Researcher: Which surface of the bacterial ribosomal silencing factor RsfS does this minibinder cover?

The target is: MNIDKLAQAIEVLTDMKARDGKIIEVGPYCSYADYFVVVSATSTVHAQAMSSALRSLANGSANPEGYNTGQWILNDLGDIVVHIFLQETRSYYQFDKLWSHAPTVAIDFTPGQHQDIHKQVLSM

The starting binder is: MSEELEEIEKKLEEVIDIMEEMIKKGVKNRRLEEKILDILEELLERIKKALEEEDEENAEPYWPMYFFVAHLIWLFKRKLRREDDDDDD

Structure prediction before any mutation:
Amino acid sequence: MNIDKLAQAIEVLTDMKARDGKIIEVGPYCSYADYFVVVSATSTVHAQAMSSALRSLANGSANPEGYNTGQWILNDLGDIVVHIFLQETRSYYQFDKLWSHAPTVAIDFTPGQHQDIHKQVLSM
Amino acid sequence: MSEELEEIEKKLEEVIDIMEEMIKKGVKNRRLEEKILDILEELLERIKKALEEEDEENAEPYWPMYFFVAHLIWLFKRKLRREDDDDDD
Repeated sequence: MNIDKLAQAIEVLTDMKARDGKIIEVGPYCSYADYFVVVSATSTVHAQAMSSALRSLANGSANPEGYNTGQWILNDLGDIVVHIFLQETRSYYQFDKLWSHAPTVAIDFTPGQHQDIHKQVLSM
Repeated sequence: MSEELEEIEKKLEEVIDIMEEMIKKGVKNRRLEEKILDILEELLERIKKALEEEDEENAEPYWPMYFFVAHLIWLFKRKLRREDDDDDD
């Protein structure tokens, strides 16, 4: 369980003004990761900036998949995979639907609001 | 080559249905997982070839399918790597 890294990633995304965020507990259902974090960006440049901001938390040296297009960027943080979607691309793929059976927590990106990620994840 | 893209799309839907059932039921079967990855990689190449043979205007609506499959492949390769790491005893 890597909840501290999850909270760090969400703090980065909050500072970068990500939108429409979800934490999805995927570990019980598959070995893709323990958690997916799914967020939306307002532009391809915004998506790329968020991905770059996560670089210090990244697992390994590989460039994030999809970085060059900025449409859907996959960021490998080890036990956590952060999905950064351009908002219209997220709606098109309906990616969230694939995981509708898994426990999900909405991320509160409200400025000045600190969400207790540890508490919310432990209650999933 | 619109018929090829339609056939690919139908096959992709079948593969996604299988993946969704595996996830929902918690199926951990390495042989099945590797077969799914092989199918996705084959579909990716077929999609790319079909799109490169089309006029740019006719191909544009299908590029999202290409990127979708590429992202699924990335996730599946990551899944297989994590299973290999868990087998270290």

Modeller: A largely hydrophobic patch of strands and neighbouring helices and loops. The binder's third helix lies across target Trp72, Leu74 and Tyr93, and the following loop reaches target Tyr32 and Asp76. All structures and outcomes here are computed, not measured.

Researcher: Which way does the binder's double swap p.Phe67Trp/p.Arg78Asp shift affinity?

Modeller: Downward, by prediction, with no reliable pose. Phe67 originally rests on target Thr69, and Arg78 forms a salt bridge with target Asp76. Aspartate may repel that partner, though the bulkier tryptophan could also matter.

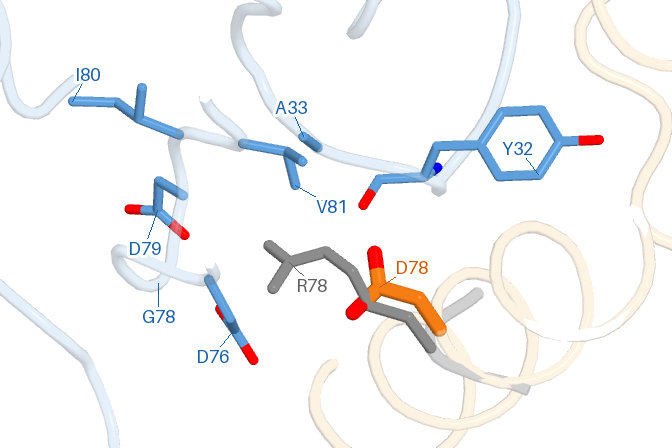
Binder p.Arg78Asp, overlaid on the earlier pose near target Tyr32 and Asp76, with the old side chain gray, the new orange and target residues blue. Throughout, dashed lines are the polar contacts of just the one model drawn; a bond that most other predictions lack is treated as absent in the text.

Researcher: How would you classify p.Phe68Ile/p.Lys79Ile?

Modeller: As likely affinity-reducing in the model. Phe68 sits against target Trp72 and Tyr93, and Lys79 against target Ser31 and Tyr32. The variant's placement is uncertain, but isoleucine may poorly replace a ring among aromatics.

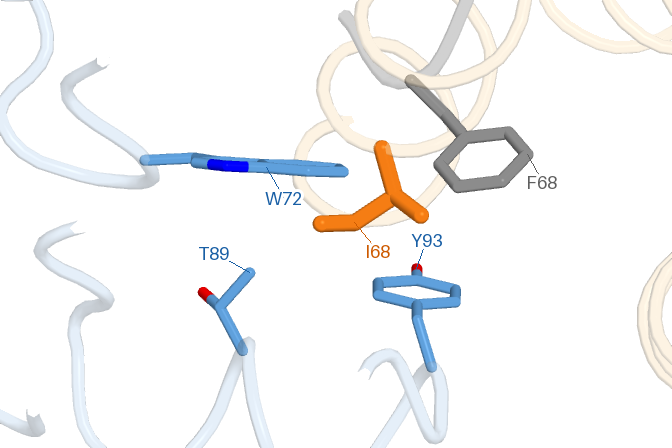
Binder p.Phe68Ile beside target Trp72 and Tyr93.

Researcher: How does p.Lys24Leu/p.Arg82Lys stack up against the start?

Modeller: Behind it on predicted binding, without a dependable pose. Lys24 only grazes the target, whereas Arg82 pairs with target Asp34 and Asp79 and hydrogen-bonds to the Ser31 backbone. Lysine may not sustain that network in this design.

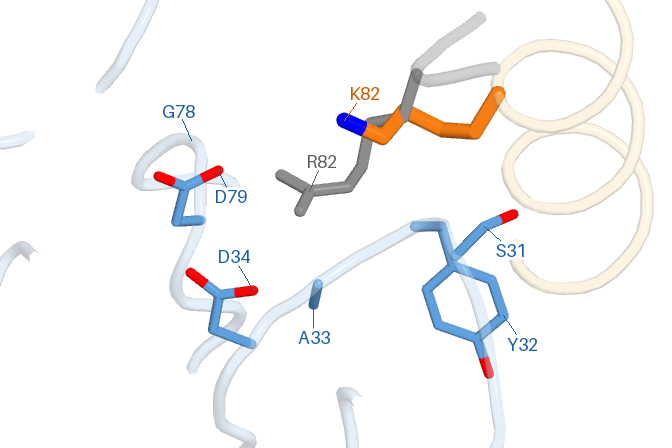
Binder p.Arg82Lys near target Ser31, Asp34 and Asp79.

Researcher: How does p.Arg78Lys/p.Glu83Asp affect recognition?

Modeller: Predicted recognition improves greatly, making this the best design so far, and both swaps carry forward. Lys78 keeps arginine's salt bridge to target Asp76 and hydrogen bonds to the Tyr32 and Gly78 backbones, and adds packing against Tyr32. Asp83 loses glutamate's hydrogen bond to target Ser31. Elsewhere, binder Ile23 gains target Tyr29 and Leu98, and binder Lys28 bonds to the target's Gly27 backbone. The shorter side chains may let the binder settle better, but neither earns the credit alone.

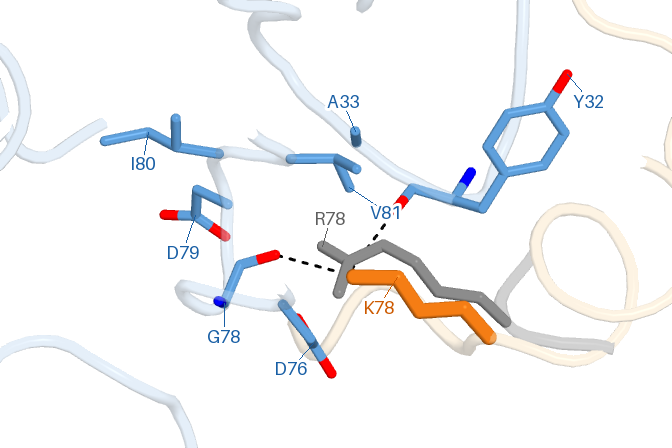
Binder p.Arg78Lys near target Tyr32, Asp76 and Gly78.

Researcher: What happens to binding with p.His71Trp/p.Lys78Arg?

Modeller: It is predicted to weaken sharply, and no clear pose emerges. His71 fits against target Glu65, Trp72 and Leu74, hydrogen-bonding to the Trp72 backbone. Tryptophan may be too large there, although restoring arginine could contribute.

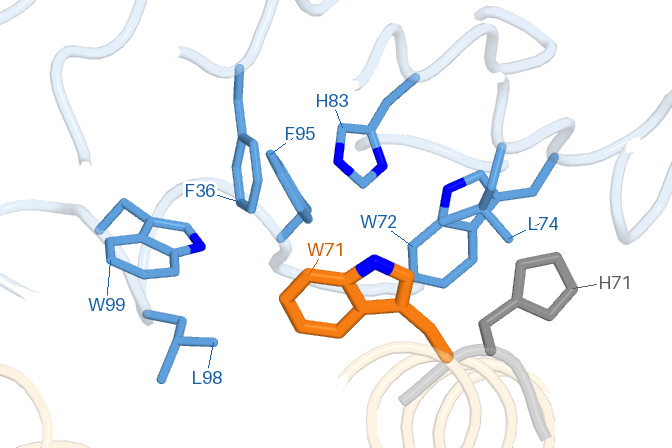
Binder p.His71Trp beside target Trp72 and Leu74.

Researcher: In which direction does p.Pro64Glu/p.Trp74Phe move affinity?

Modeller: Steeply downward, in the prediction. Pro64 contacts target Tyr92 and Tyr93, while Trp74 spans target Glu65, Leu74, Asp76 and Val81. With no trustworthy new pose, I can only infer that the added charge or smaller ring fits poorly.

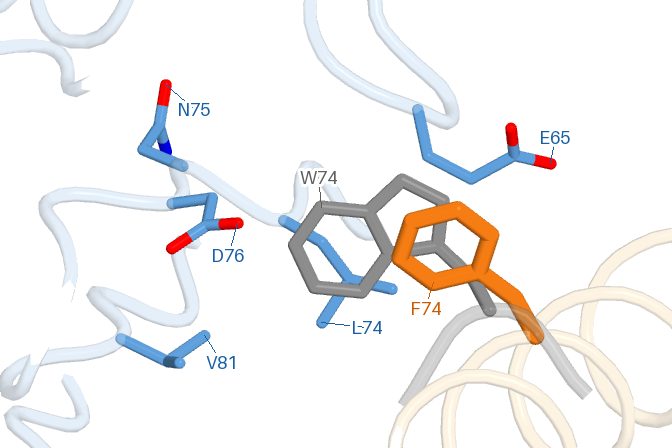
Binder p.Trp74Phe near target Glu65, Leu74, Asp76 and Val81.

Researcher: Is p.Val27Leu/p.Glu33Asp enhancing, reducing or neutral?

Modeller: Reducing, for predicted affinity. Glu33 touches target Cys30 and hydrogen-bonds to target Ser31; the shorter aspartate holds neither, and Leu27 loses valine's faint touch on target Pro28. Binder Asp83 picks up Ser31, but the recently gained contacts of binder Ile23 and Lys28 disappear.

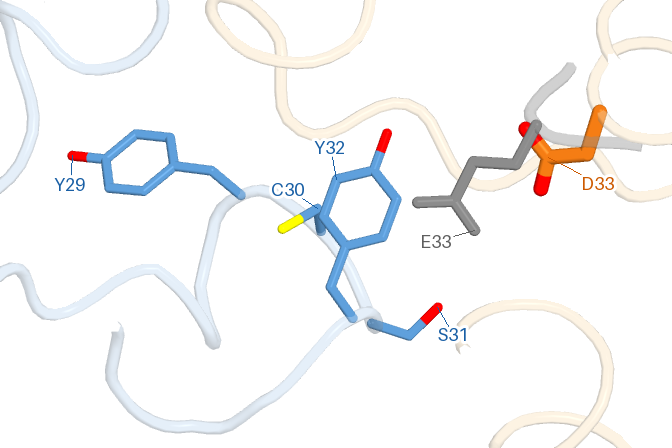
Binder p.Glu33Asp beside target Cys30 and Ser31.

Researcher: How does p.Lys78Pro/p.Leu80Ile compare with the best design so far?

Modeller: Far behind on modelled binding. Proline has no amine, and Lys78's salt bridge and hydrogen bonds vanish, plausibly the main cost. Position 80 goes from no stable contact to brushing target Asn59.

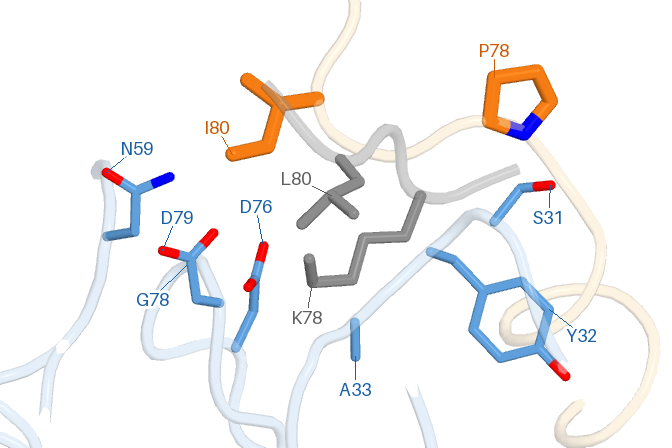
Binder p.Lys78Pro/p.Leu80Ile with target Tyr32, Asn59 and Asp76.

Researcher: What does p.Phe67Met/p.Trp74Tyr do to recognition?

Modeller: Predicted recognition suffers badly, leaving the pose unresolved. Phe67 only skims target Tyr93 at this stage, so suspicion falls on shrinking Trp74, whose broad ring covers target Leu74 and Val81. Neither swap is tested alone.

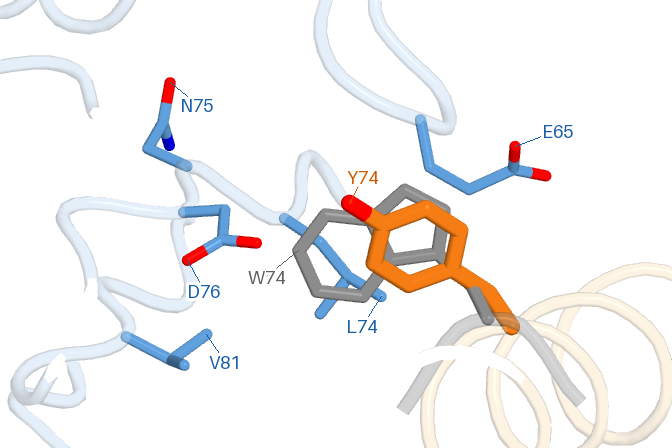
Binder p.Trp74Tyr near target Leu74 and Val81.

Researcher: What if we go with p.Phe76Met/p.Lys78Arg?

Modeller: Expected binding gets much weaker. Phe76 leans on target Tyr32, which methionine hardly reaches. Arginine keeps lysine's polar bonds but loses its packing on that tyrosine, and binder Ile23 and Lys28 lose target Tyr29. Together the swaps seem to loosen the hold on this target loop.

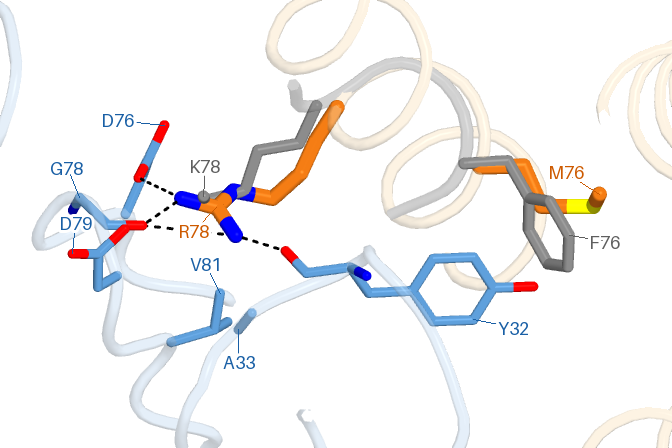
Binder p.Phe76Met/p.Lys78Arg near target Tyr32 and Asp76.

Researcher: Where does p.Phe68Met/p.Leu75Ile send affinity?

Modeller: Far downward, by prediction, with no convincing pose. Leu75 nestles among target Tyr32, Phe36, Leu74, His83 and Phe95. Isoleucine branches nearer the backbone and may fit badly, while methionine removes the ring facing target Trp72 and Tyr93.

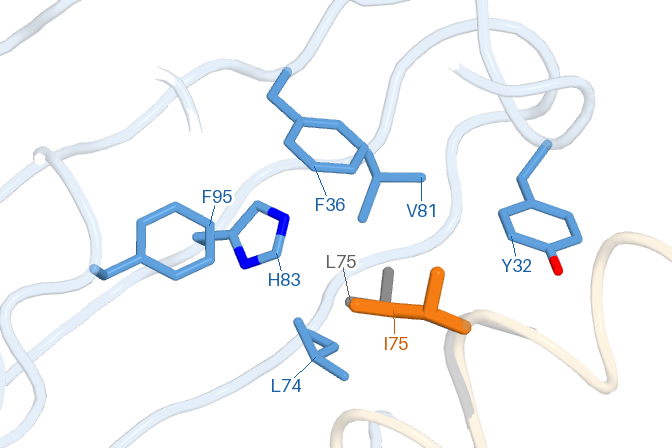
Binder p.Leu75Ile among target Tyr32, Phe36 and His83.

Researcher: How would you class p.Ile23Tyr/p.Leu72Arg?

Modeller: Strongly affinity-reducing, as modelled. Ile23 meets target Tyr29, Leu98 and Trp99, and Leu72 meets target Phe95. The new arrangement is uncertain, but extra bulk or buried charge could disrupt these hydrophobic contacts.

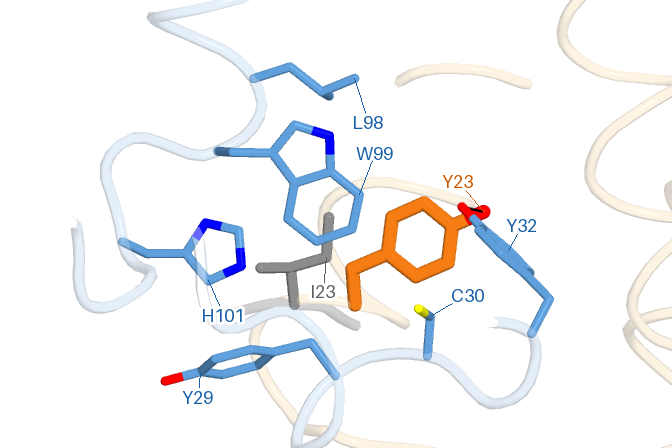
Binder p.Ile23Tyr near target Tyr29, Leu98 and Trp99.

Researcher: How does p.Pro64Met/p.Arg82Lys stack up?

Modeller: Ahead on predicted binding, so both swaps join the best design so far. Met64 retains proline's packing on target Tyr92 and Tyr93 and its backbone hydrogen bond to Tyr93. Arg82 by now has no steady partner, which may explain why lysine, just brushing target Asp79, is acceptable this time. Binder Met19 gains target Leu98 and binder Ile23 gains target His101, while binder Leu75 loses target Leu74 and Phe95. The local contacts don't reveal which swap helps.

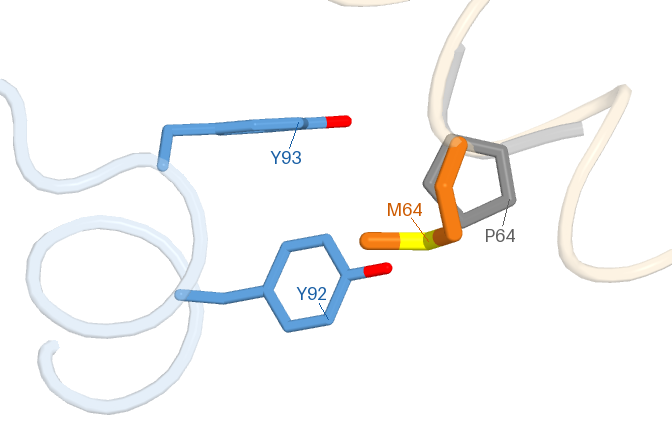
Binder p.Pro64Met beside target Tyr92 and Tyr93.

Researcher: Can you explain how p.Gly26Asn/p.Leu75Met affects recognition?

Modeller: It suffers heavily in the prediction, with no settled pose. Gly26 lightly touches target Pro28 and Tyr29, and Leu75 contacts target Tyr32, Phe36, Val81 and His83. Losing glycine's flexibility could strain the binder's loop, or methionine could disturb the packing.

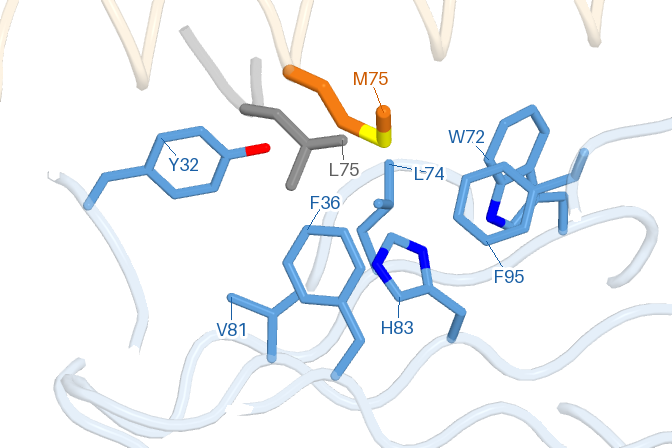
Binder p.Leu75Met among target Tyr32, Phe36, His83 and Phe95.

Researcher: And what happens with p.Trp63Glu/p.Leu75Met?

Modeller: Predicted binding is roughly unchanged, and neither swap is kept. Position 63 has no lasting contact either way. Met75 keeps leucine's partners except target Val81, and binder Phe67 gains target Gln71, Trp72 and Tyr93. Methionine thus seems tolerable, pointing to p.Gly26Asn as the previous variant's likelier problem.

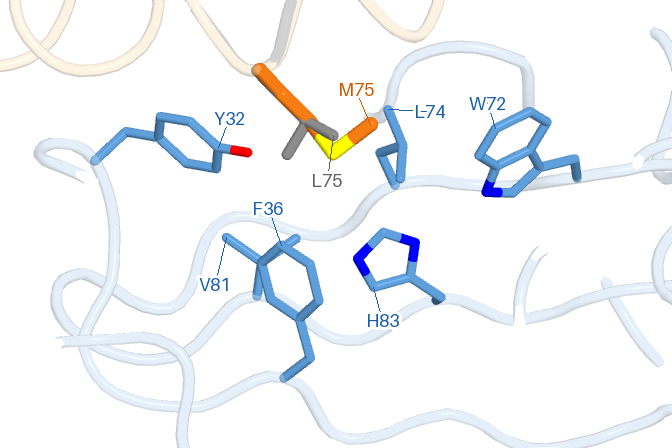
Binder p.Leu75Met near target Phe36, Val81 and His83.

Researcher: Which way does affinity go with p.Ile16Phe/p.His71Ile?

Modeller: Sharply downward, as computed. Ile71 still touches target Trp72 and Leu74 but loses Glu65 and the hydrogen bond to the Trp72 backbone, a bond its side chain cannot make. That may be the cost, since position 16 remains marginal, though binder Met64 also loses its packing on target Tyr93.

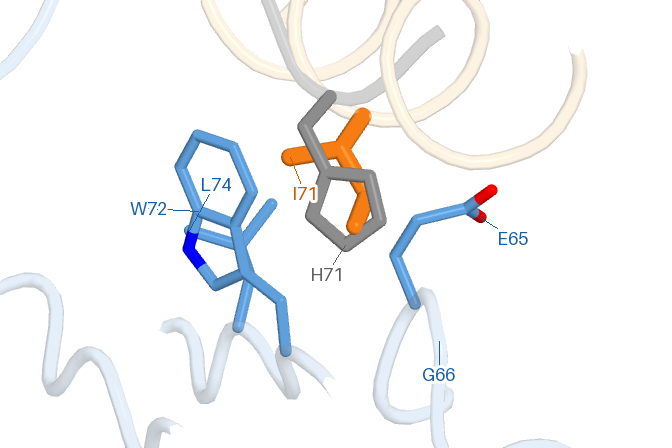
Binder p.His71Ile beside target Glu65, Trp72 and Leu74.

Researcher: Which class fits p.Glu20Tyr/p.Phe67Ile?

Modeller: Strongly affinity-reducing, by prediction. Tyr20 loses glutamate's contact with target Leu98, and Ile67 trades packing on target Thr69 for glancing contacts with Gln71 and Tyr93. The binder shifts, and its Met19 and Ile23 also leave Leu98, suggesting a poorer seat for the first helix.

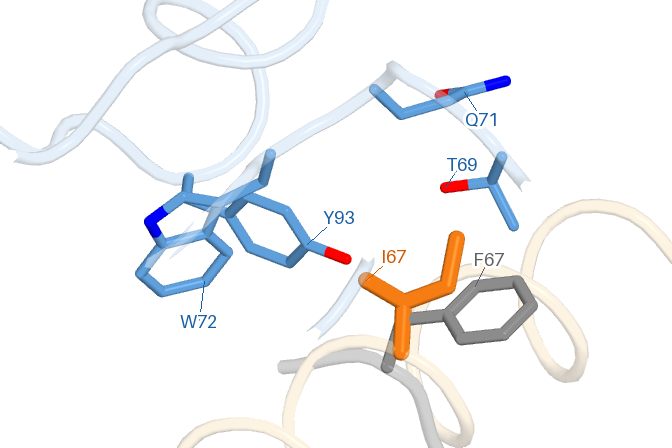
Binder p.Phe67Ile near target Thr69, Gln71 and Tyr93.

Researcher: Which design comes out best overall?

Modeller: The one carrying p.Pro64Met/p.Arg78Lys/p.Arg82Lys/p.Glu83Asp, with a confidently modelled interface and predicted binding far better than the start: MSEELEEIEKKLEEVIDIMEEMIKKGVKNRRLEEKILDILEELLERIKKALEEEDEENAEPYWMMYFFVAHLIWLFKKKLRKDDDDDDD

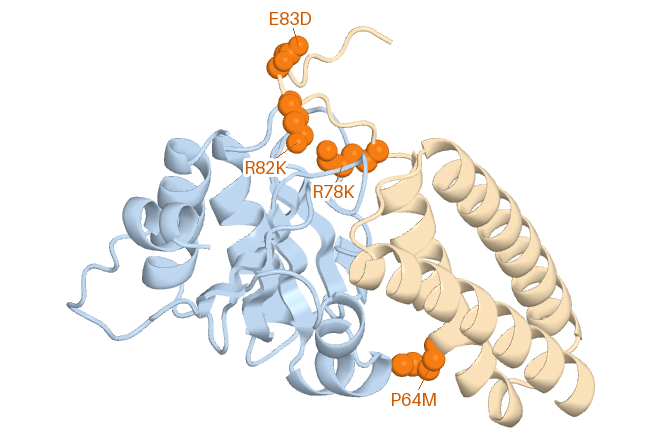
The final complex, with the target pale blue, the binder pale orange and side chains that differ from the start as orange spheres.

Researcher: What does this target want from a binder?

Modeller: The predictions favor a helix with aromatic Phe68 against target Trp72 and Tyr93, broad Trp74 over the strands, and leucine or perhaps methionine at 75. His71 supplies a hydrogen bond to the target backbone, and nonpolar Met64 meets target Tyr92 and Tyr93. Lys78 offers positive charge to target Asp76, Phe76 and Glu33 hold the target loop around Ser31 and Tyr32, and Ile23 covers target Leu98 and Trp99.

Because the swaps come in pairs, individual warnings are inferences. Still, the predictions disfavor aspartate or proline at binder position 78, smaller rings at 74, losing the rings at 68 or 76, and replacing His71 or Gly26.